The site on the bacterial small ribosomal subunit protein bS6 posed a mixed chemical problem. Its strands displayed methionine, leucine and aromatic side chains among polar groups, while the adjoining loop residues included arginines, a lysine and a glutamate. An antibody Fv had to cover both kinds of surface in a single pose. All structures and binding effects described here were predicted by computation, and none was measured.

Target sequence: MIIERRCRMHKYEAMVIVKPDLSDEDKKILFKQIDDAIVKNGGQITQSGVWAERRKLYFPIKKFMEGIYYLSAFTAPAAAVKEVRSIFRINENILRVLFTRMDN

Starting Fv: VH: EVQLVQSGAEVKKPGSSVKVSCKASGYTSSFTFMNWVRQAPGQGLEWMGEISSGFGTLFYAQKFQGRVTITADKSTSTAYMELSSLRSEDTAVYYCARLYPNLSRGPEKFYWGQGTTVTVSS VL: DIQMTQSPSSLSASVGDRVTITCRISENIYKNLAWYQQKPGKAPKLLIYAADNLEDGVPSRFSGSGSGTDFTLTISSLQPEDFATYYCQHYFSPPSTFGQGTKLEIK

Predicted complex (target, then binder):
């Protein structure tokens, strides 16, 4: 028997804090990688962009005192969030990621 | 298109509390920094505190520590600032201000509520 | 603790004059600075955000410059409606404090 995957879609936001010392070209590549990871895992981006260009971190992360804040608003199955979090955690240019579910 | 609408003016007795609300409309995000600022008559702008539920942070200016409580209700897109043990010098206009970039349109900026006048008199 | 020094505290000028107001910050805040205009009995009005971005609806005679620790608001040719108090605000990290203000008066 072939079981077709059926996933309830939820609304999420991901706040991805990235290294502040990336070139403009490397930033574009990284932001595309962030959005692509979400899409490849069954997500649909509704809006994304830079939330804050350069803000102080509340505590240093990987020797950085500030970071670039990138926000992605998307819908996805809940299982996608776990997988996407794992992908972001191993990226050396990502300092921190936070996920929030918007639709309860 | 983001708007912040604050609750109406209040007249309070010394020793009481006031709770000012600030409702956001339009697209909102849990990753905002909602700030509270006040201005007493003839005085400058004074930062009181900041809350972000998405980041899980809450900061108070040291001057107000112990008397101010800032909260947010995600379900209603409303933030609150409560100031207790009111004194005459707490007479001021109280503002909410949200730091929010337009994701498609440029760097982050503050969006301000219209202000709430609080008068503390005997 | 980020400290802000706004100068001058007050100045007198005539319609048509060019004026500058400065804000000096105790540590590098990059471009996390805003400028506000406030008239008596009115709420503050955002003029400039992110150091040098003009808010929609604000006349082009207003401009901001600077990054790091030294920031300037310039009014290229004063108009009668520009006599007001001006504030800078940083928002690099909490507390997101304000300068003490600059009162711009008619000479």
């Amino acid at each position: 028997m072939i079981i077709e995957r059926r996933c309830r879609m939820h609304k999420y936001e991901a706040m991805v804090i990235v290294k502040p010392d990336l070139s403009d070209e490397d930033k574009k590549i990284l932001f595309k990688q962030i959005d692509d990871a979400i899409v490849k895992n069954g997500g649909q981006i509704t809006q994304s962009g830079v939330w804050a260009e350069r803000r102080k971190l509340y505590f240093p992360i990987k020797k950085f005192m500030e970071g670039i804040y990138y926000l992605s608003a998307f819908t996805a199955p809940a299982a996608a969030v776990k997988e996407v979090r794992s992908i972001f955690r191993i990226n050396e240019n990502i300092l921190r990621v936070l996920f929030t579910r918007m639709d309860n | 298109e983001v708007q912040l609408v604050q609750s109406g003016a209040e007249v309070k007795k010394p020793g009481s509390s006031v709770k000012v609300s600030c409702k956001a409309s339009g697209y909102t995000s849990s990753f905002t920094f909602m700030n509270w600022v006040r201005q007493a008559p003839g005085q400058g702008l004074e930062w009181m505190g900041e809350i972000s539920s998405g980041f899980g942070t809450l900061f108070y200016a040291q001057k107000f520590q112990g008397r101010v409580t800032i909260t947010a209700d995600k379900s209603t897109s409303t933030a609150y600032m409560e100031l207790s043990s009111l004194r005459s010098e707490d007479t001021a206009v109280y503002y909410c201000a949200r730091l929010y970039p337009n994701l498609s349109r440029g760097p982050e900026k503050f969006y301000w509520g219209q202000g709430t006048t609080v008068t503390v008199s005997s | 603790d980020i400290q802000m020094t706004q100068s001058p505290s007050s100045l007198s000028a005539s319609v048509g004059d060019r004026v500058t107001i400065t804000c000096r910050i105790s540590e590098n805040i990059y471009k996390n600075l805003a400028w506000y205009q406030q008239k008596p009995g009115k709420a503050p009005k955002l003029l400039i955000y992110a150091a040098d971005n003009l808010e929609d609806g604000v006349p082009s005679r207003f401009s901001g410059s600077g990054s790091g620790t030294d920031f300037t608001l310039t009014i290229s040719s004063l108009q009668p409606e520009d006599f007001a108090t001006y504030y800078c605000q940083h928002y690099f990290s909490p507390p997101s404090t304000f300068g003490q203000g600059t009162k711009l008066e008619i000479k």

Numbering is sequential along each chain. Binder residues are marked VH or VL, and all unmarked residues belong to the target. At the start, VH Phe31 and VH Phe55 lay on the strands around Met15 and Leu98, CDR-H3 reached Trp51, and the VL loops met Arg54, Arg55 and Lys56. Each variant was built on and compared with the incumbent, the best design up to that point.

The model said that VH Pro101 to Gly, in CDR-H3, left the interface about as strong as before. The proline had rested against Trp51, which glycine only grazed. VH Phe55 picked up contact with Trp51, while the backbone hydrogen bonds from VH Phe31 to Trp51 and from VL Tyr91 to Arg55 disappeared. The proline's packing therefore seemed dispensable in this setting. The starting design remained the incumbent.

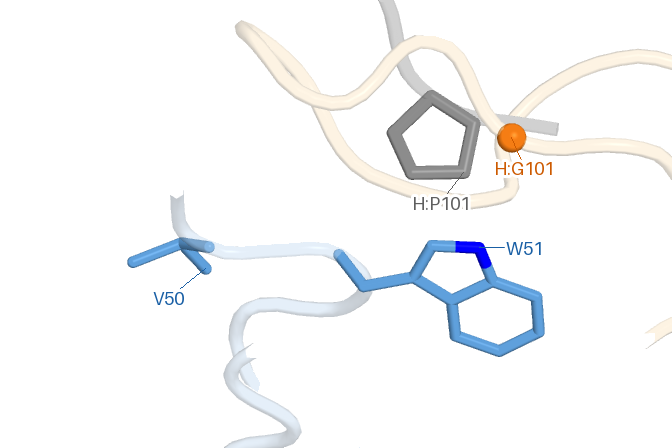
VH Pro101 to Gly beside Val50 and Trp51, with the old side chain in gray, the new one in orange and target residues in blue. Only one of the repeated predictions is pictured each time, with dashes for its possible hydrogen bonds; the discussion ignores those that don't recur across predictions.

With VH Tyr100 to Trp in CDR-H3 and VL Tyr91 to Gly in CDR-L3, the target was expected to be held about equally tightly. VH Tyr100 had made no lasting contact, and the larger indole merely brushed Trp51. VL Gly91 preserved the hydrogen bond to Arg55, a backbone interaction that needs no side chain. Neither change was kept.

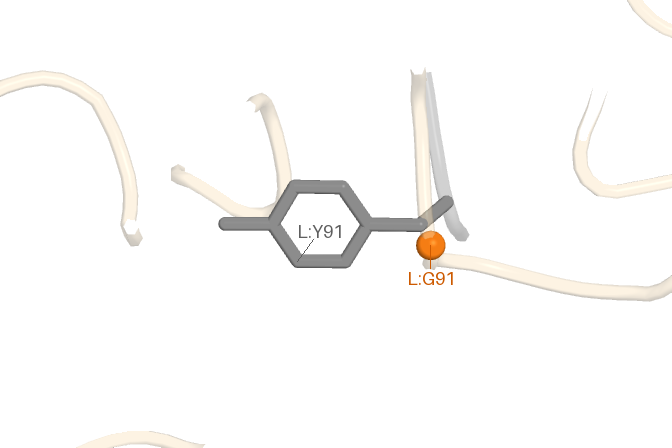
Close-up of VL Tyr91 to Gly.

VH Ser29 to Ile in CDR-H1 was examined together with VL Pro94 to Phe in CDR-L3. Predicted binding was essentially unaffected. The isoleucine exchanged a hydrogen bond to Glu13 for packing against Glu13 and Leu71, and the phenylalanine reached Tyr58 from a previously idle position. VH Tyr27 also lost its bond to Glu13, so the added nonpolar contact may have been cancelled by poorer pairing of that carboxylate. The incumbent stood.

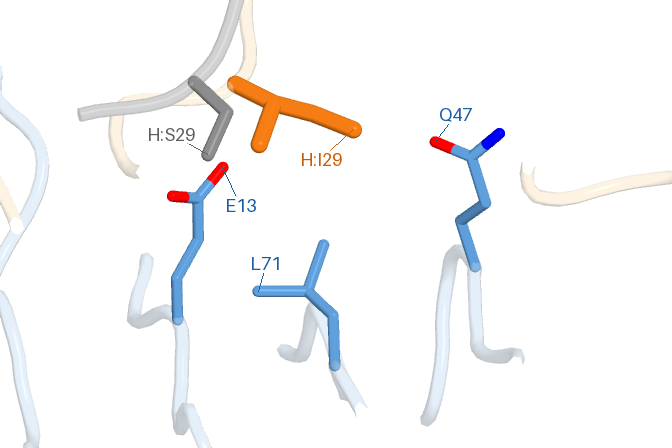
VH Ser29 to Ile, shown with Glu13, Gln47 and Leu71.

In this binder, VH Leu103 to Ser in CDR-H3 plus VL Tyr30 to Phe in CDR-L1 did little to alter computed binding. Serine gave up the leucine's packing on Gln47, Ser48, Gly49 and Leu71. Phenylalanine stayed against Arg54 and Glu66 but, lacking a hydroxyl, no longer hydrogen-bonded to them. A new salt bridge between VH Glu108 and Arg55 may have offset these losses. The pair was set aside.

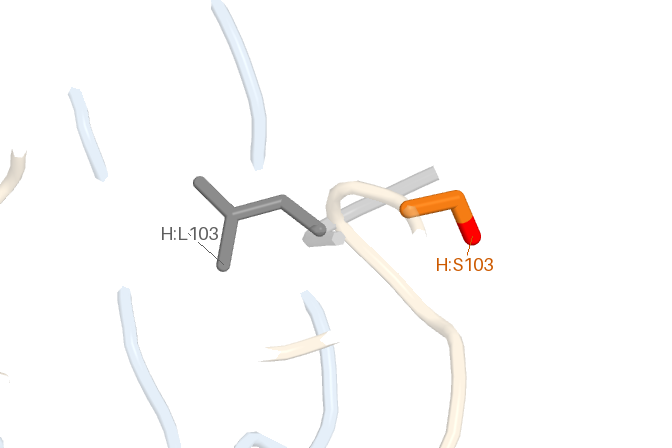
VH Leu103 to Ser, with the old binder laid onto the new pose.

VH Pro107 to Thr, in CDR-H3, was modelled as better than the incumbent. The proline had no stable contact and threonine hardly reached Trp51, so the benefit was probably indirect. Replacing proline frees a backbone NH and relaxes the loop's geometry. VH Leu103 now packed against Trp51 and VH Glu108 formed a salt bridge with Arg55, although hydrogen bonds to Glu13, Trp51 and Arg54 were lost elsewhere. This variant became the incumbent.

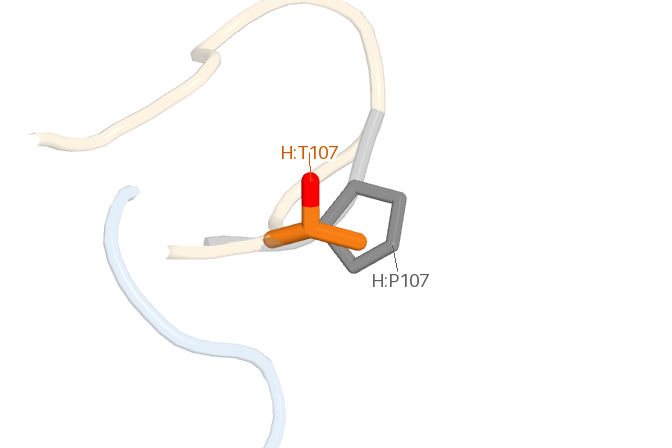
Close-up of VH Pro107 to Thr.

According to the model, VH Phe55 to Leu in CDR-H2 with VH Pro101 to Ile greatly weakened the interface. The phenyl ring had spanned Met15, Tyr69 and Leu98, whereas leucine reached only Leu98. Isoleucine retained Trp51 and added Leu71, but VH Leu103 came away from Trp51. Poorer coverage of the hydrophobic patch and a disturbed CDR-H3 were both plausible causes, and the pairing could not separate them. Both changes were dropped.

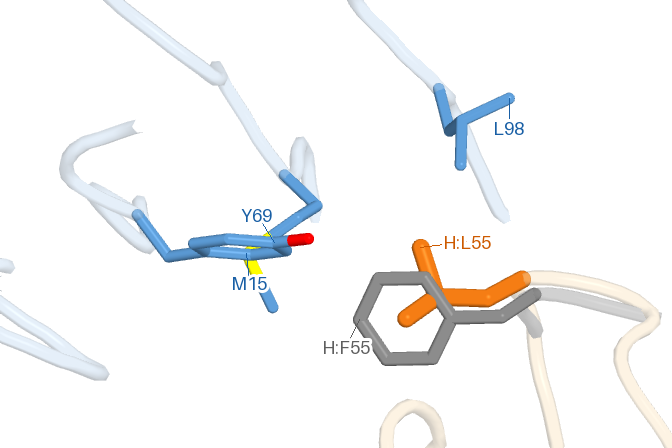
VH Phe55 to Leu, shown with Met15, Tyr69 and Leu98.

Were VH Phe31 to Tyr in CDR-H1 and VH Leu103 to Phe adopted, the target would be held more weakly, by prediction. The tyrosine kept the original packing and added hydrogen bonds to Thr100 and the Leu98 backbone. VH Phe103 lay along Gln47, Ser48 and Gly49 but lost the leucine's contacts with Trp51 and Leu71, and the salt bridge from VL Glu27 to Lys56 vanished. The extra hydrogen bonds did not rescue the pair, which was discarded.

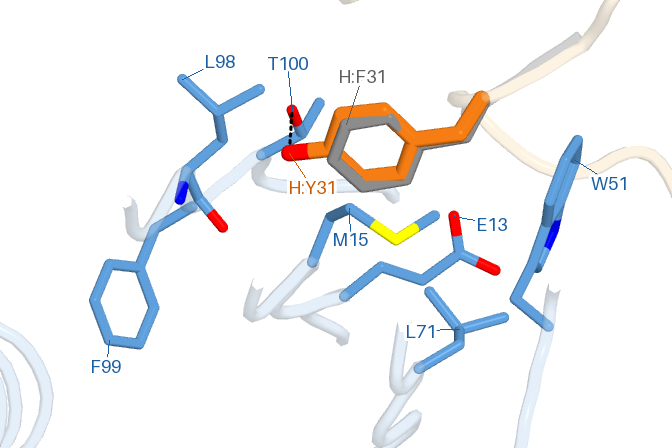
VH Phe31 to Tyr amid Glu13, Met15, Trp51, Leu71, Leu98, Phe99 and Thr100.

VH Asn102 to Trp, in CDR-H3, was examined alone, and modelled binding was diminished by it. Like the asparagine, the tryptophan only skimmed Val50, so its large ring bought no real packing. The neighbouring VH Leu103 lost Trp51, suggesting that the bulk unsettled the loop, though VH Tyr27 regained its bond to Glu13. The asparagine stayed.

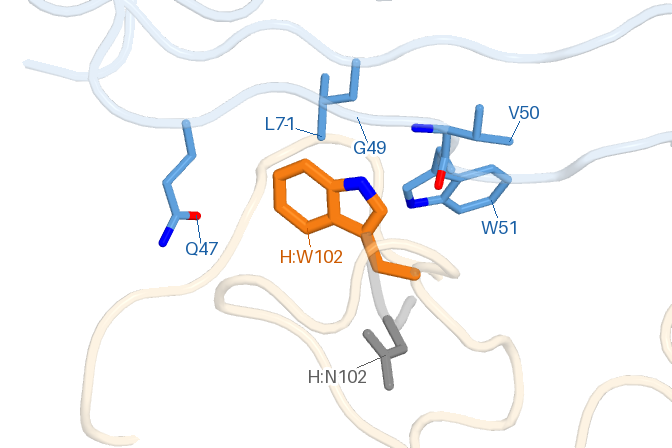
VH Asn102 to Trp, shown with Gln47, Gly49, Val50, Trp51 and Leu71.

VH Glu108 to Phe, also in CDR-H3, reduced predicted binding. The glutamate had packed against Trp51 and Ala52 while forming a salt bridge with Arg55. Phenylalanine touched the same residues but could offer no polar interaction, and VL Phe92 lost contact with Arg54. This spot appeared to want a side chain capable of hydrogen bonding. The incumbent was unchanged.

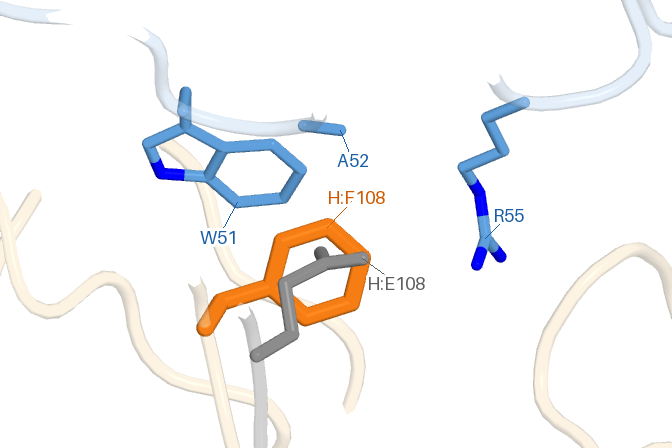
VH Glu108 to Phe beside Trp51, Ala52 and Arg55.

VH Pro101 to Tyr with VL Asn32 to Asp, in CDR-L1, computed as worse than the incumbent. Tyrosine packed against Trp51 as proline had. The aspartate lost the asparagine's hydrogen bond to the Arg54 backbone, plausibly because a carboxylate cannot donate to a carbonyl. VL Tyr30 also let go of Glu66, and VH Phe33 of Arg55. Either change could have been responsible, and neither was retained.

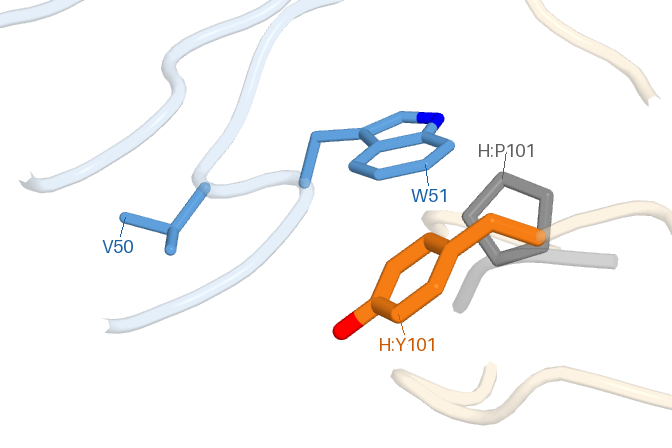
VH Pro101 to Tyr beside Val50 and Trp51.

The model indicated that VH Leu103 to Tyr weakened the interface. Tyrosine touched Gln47, Ser48 and Leu71 but gave up Gly49 and Trp51. Both aromatic replacements had now missed Trp51, whereas the serine variant had been tolerated on the starting design. The likelier problem was thus a large ring fitting badly, more than a strict need for leucine. Leucine was kept.

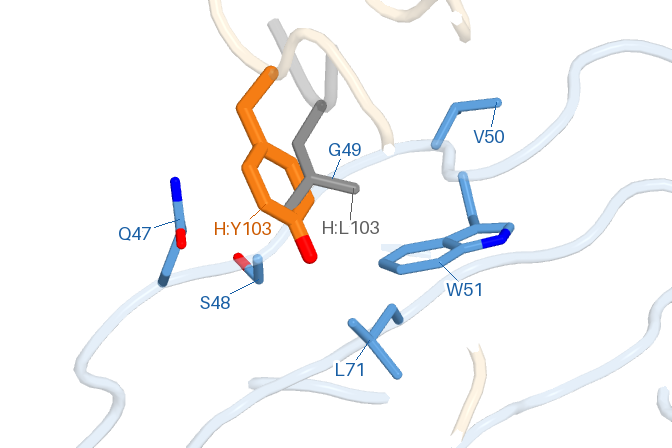
VH Leu103 to Tyr, shown with Gln47, Ser48, Gly49, Val50, Trp51 and Leu71.

With VH Phe31 to Tyr and VH Gly54 to Leu in CDR-H2, the target was expected to be held far more weakly. The tyrosine hydrogen-bonded to Thr100 and to the backbone of Glu13, Leu98 and Thr100. Where glycine had barely met the surface, leucine packed on Met15, Tyr69 and Leu98, the patch used by VH Phe55. That ring lost Met15 and now touched Arg96, which suggested crowding. Since VH Tyr31 was never tested alone, its share remained unknown. The variant was dropped.

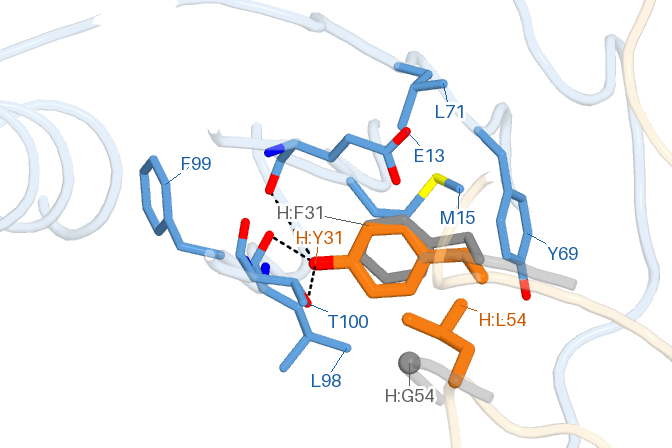
VH Phe31 to Tyr and VH Gly54 to Leu, shown with Glu13, Met15, Tyr69, Leu71, Leu98, Phe99 and Thr100.

VL Phe92 to Asp was examined in CDR-L3, and computed binding was largely unaffected. The phenylalanine had lain across Arg54, Arg55, Lys56 and Glu66, with a main-chain hydrogen bond to Lys56. Aspartate contacted only Lys56 but formed a salt bridge with it, while VL Tyr30 switched from Glu66 to Glu53. Charge pairing apparently could substitute for broad packing on this basic loop. The change was not carried forward.

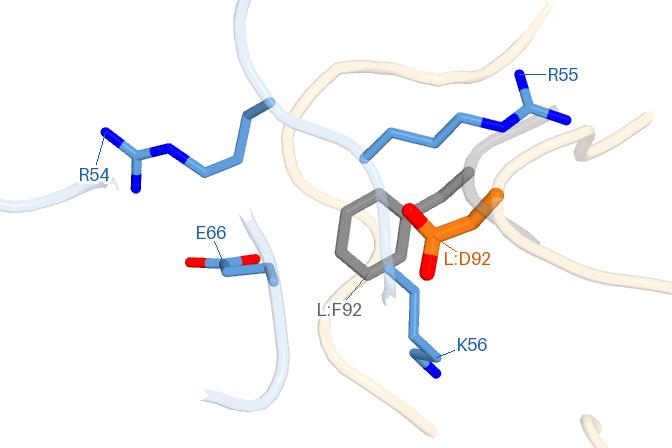
VL Phe92 to Asp beside Arg54, Arg55, Lys56 and Glu66.

VH Glu108 to Gln strongly boosted predicted binding. Glutamine kept the packing on Trp51 and Ala52 and traded the Arg55 salt bridge for a hydrogen bond to the Trp51 backbone. An amide can donate such a bond and is cheaper to shield from water than a carboxylate, which may explain its advantage over glutamate; phenylalanine had offered no donor either. VH Phe31 also recovered its backbone bond to Trp51, and VH Ser30 reached Met102. This became the incumbent, with VH Thr107 retained.

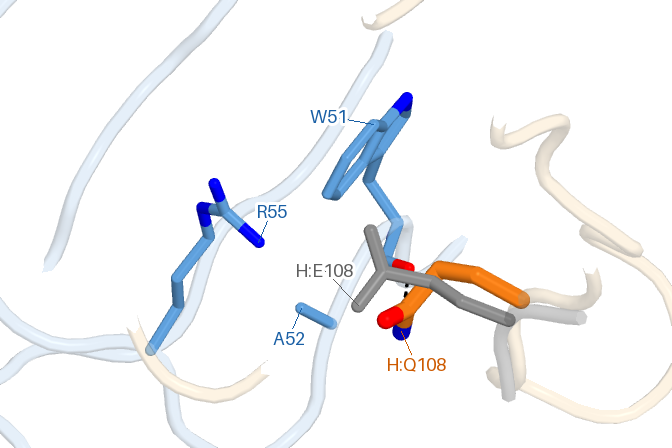
VH Glu108 to Gln beside Trp51, Ala52 and Arg55.

VH Asn102 to Asp was modelled as roughly equivalent to the incumbent. The asparagine's faint contact with Val50 disappeared, as did the VH Gln108 hydrogen bond and the VH Leu103 packing at Trp51, while VH Phe55 gained contact there. The contacts did not explain why those losses cost so little. The incumbent was retained.

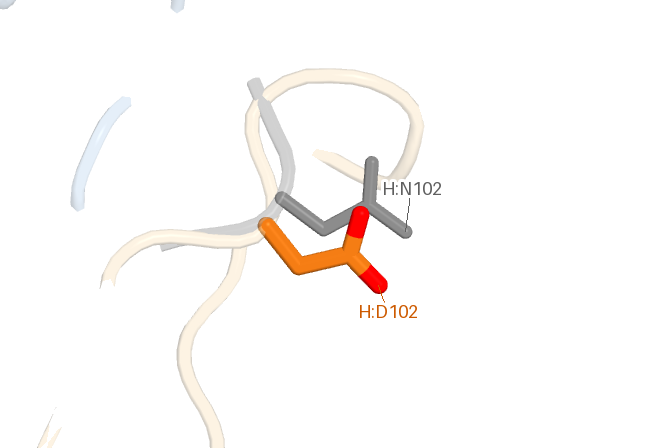
Close-up of VH Asn102 to Asp.

The model said that VH Gln108 to Asn with VL Phe92 to Trp strengthened the interface. The shorter amide kept the bond to the Trp51 backbone while releasing Ala52. Tryptophan covered Arg54, Arg55, Lys56 and Glu66 as phenylalanine had, though without the main-chain bond to Lys56. CDR-H3 seemed to settle closer: VH Leu99 met Trp51, VH Pro101 met Leu71, and VH Thr107 formed a backbone-to-backbone hydrogen bond with Val50. Neither change could be credited alone, and both entered the incumbent.

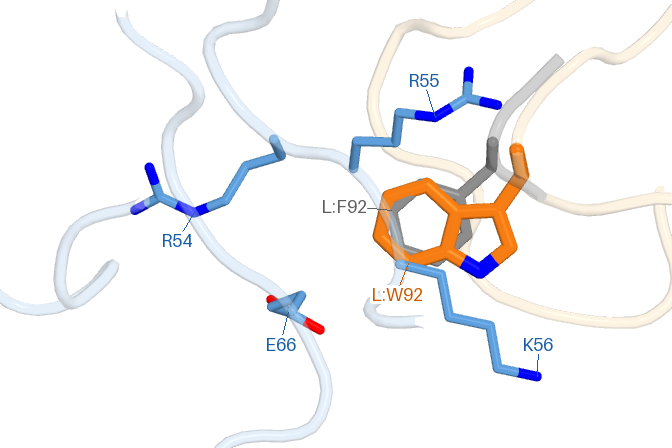
VL Phe92 to Trp beside Arg54, Arg55, Lys56 and Glu66.

If VH Phe31 to Gly were adopted, the predicted hold on the target would be weaker. The ring had sat among Glu13, Met15, Leu71, Leu98 and Thr100, whereas glycine only grazed Met15. The backbone bond to Trp51 was lost too, along with the bond from VH Ser30 to Thr100. This single change supported the ring's role as a hydrophobic anchor, and phenylalanine stayed.

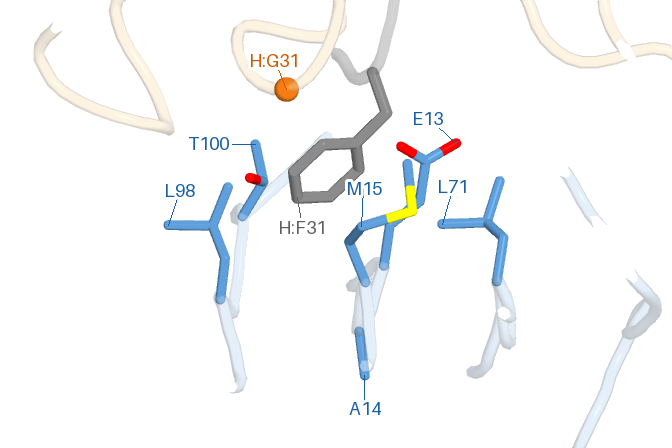
VH Phe31 to Gly amid Glu13, Ala14, Met15, Leu71, Leu98 and Thr100.

VH Pro101 to Val was examined, and computed binding was sharply diminished. Valine kept Trp51 but lost Leu71, while VH Thr107 lost its bond with Val50 and VH Asn108 its packing on Trp51. Glycine had been tolerated here on the starting design, whereas the isoleucine and tyrosine variants, each with a second change, had fared poorly. One reading was that bulkier or branched side chains disturb the loop's shape. Proline was kept.

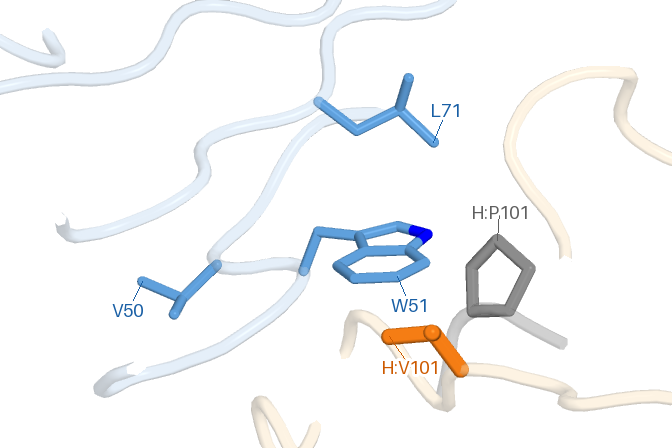
VH Pro101 to Val beside Val50, Trp51 and Leu71.

The overall best design carried VH Pro107 to Thr, VH Glu108 to Asn and VL Phe92 to Trp. It was predicted to bind far better than the start, with a confidently modelled interface.

Final Fv: VH: EVQLVQSGAEVKKPGSSVKVSCKASGYTSSFTFMNWVRQAPGQGLEWMGEISSGFGTLFYAQKFQGRVTITADKSTSTAYMELSSLRSEDTAVYYCARLYPNLSRGTNKFYWGQGTTVTVSS VL: DIQMTQSPSSLSASVGDRVTITCRISENIYKNLAWYQQKPGKAPKLLIYAADNLEDGVPSRFSGSGSGTDFTLTISSLQPEDFATYYCQHYWSPPSTFGQGTKLEIK

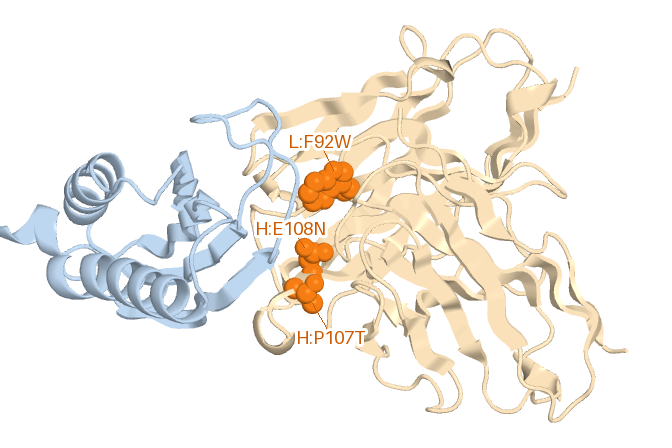
The whole final complex, with the target in pale blue, the binder in pale orange and side chains that differ from the start as orange spheres.

The predictions favored aromatic cover of the patch around Met15 and Leu98, supplied by VH Phe31 and probably VH Phe55, with VH Gly54 left small and VH Ser29 and VH Ser30 hydrogen-bonding to Glu13. At Val50 and Trp51, they favored a CDR-H3 able to pair with the target's backbone: threonine at VH 107 and a neutral amide at VH 108, with VH Pro101 and VH Leu103 packing alongside. The basic loop accepted either an aromatic ring or aspartate at VL 92, with tryptophan in the best design and VL Asn32 bonding to the Arg54 backbone.

They disfavored removing the VH 31 ring, placing valine at VH 101, and putting large aromatics at VH 102, VH 103 or VH 108. In these models, added bulk mostly failed to help, and the largest single gain came from exchanging a charge for an amide that could bond to the target's backbone.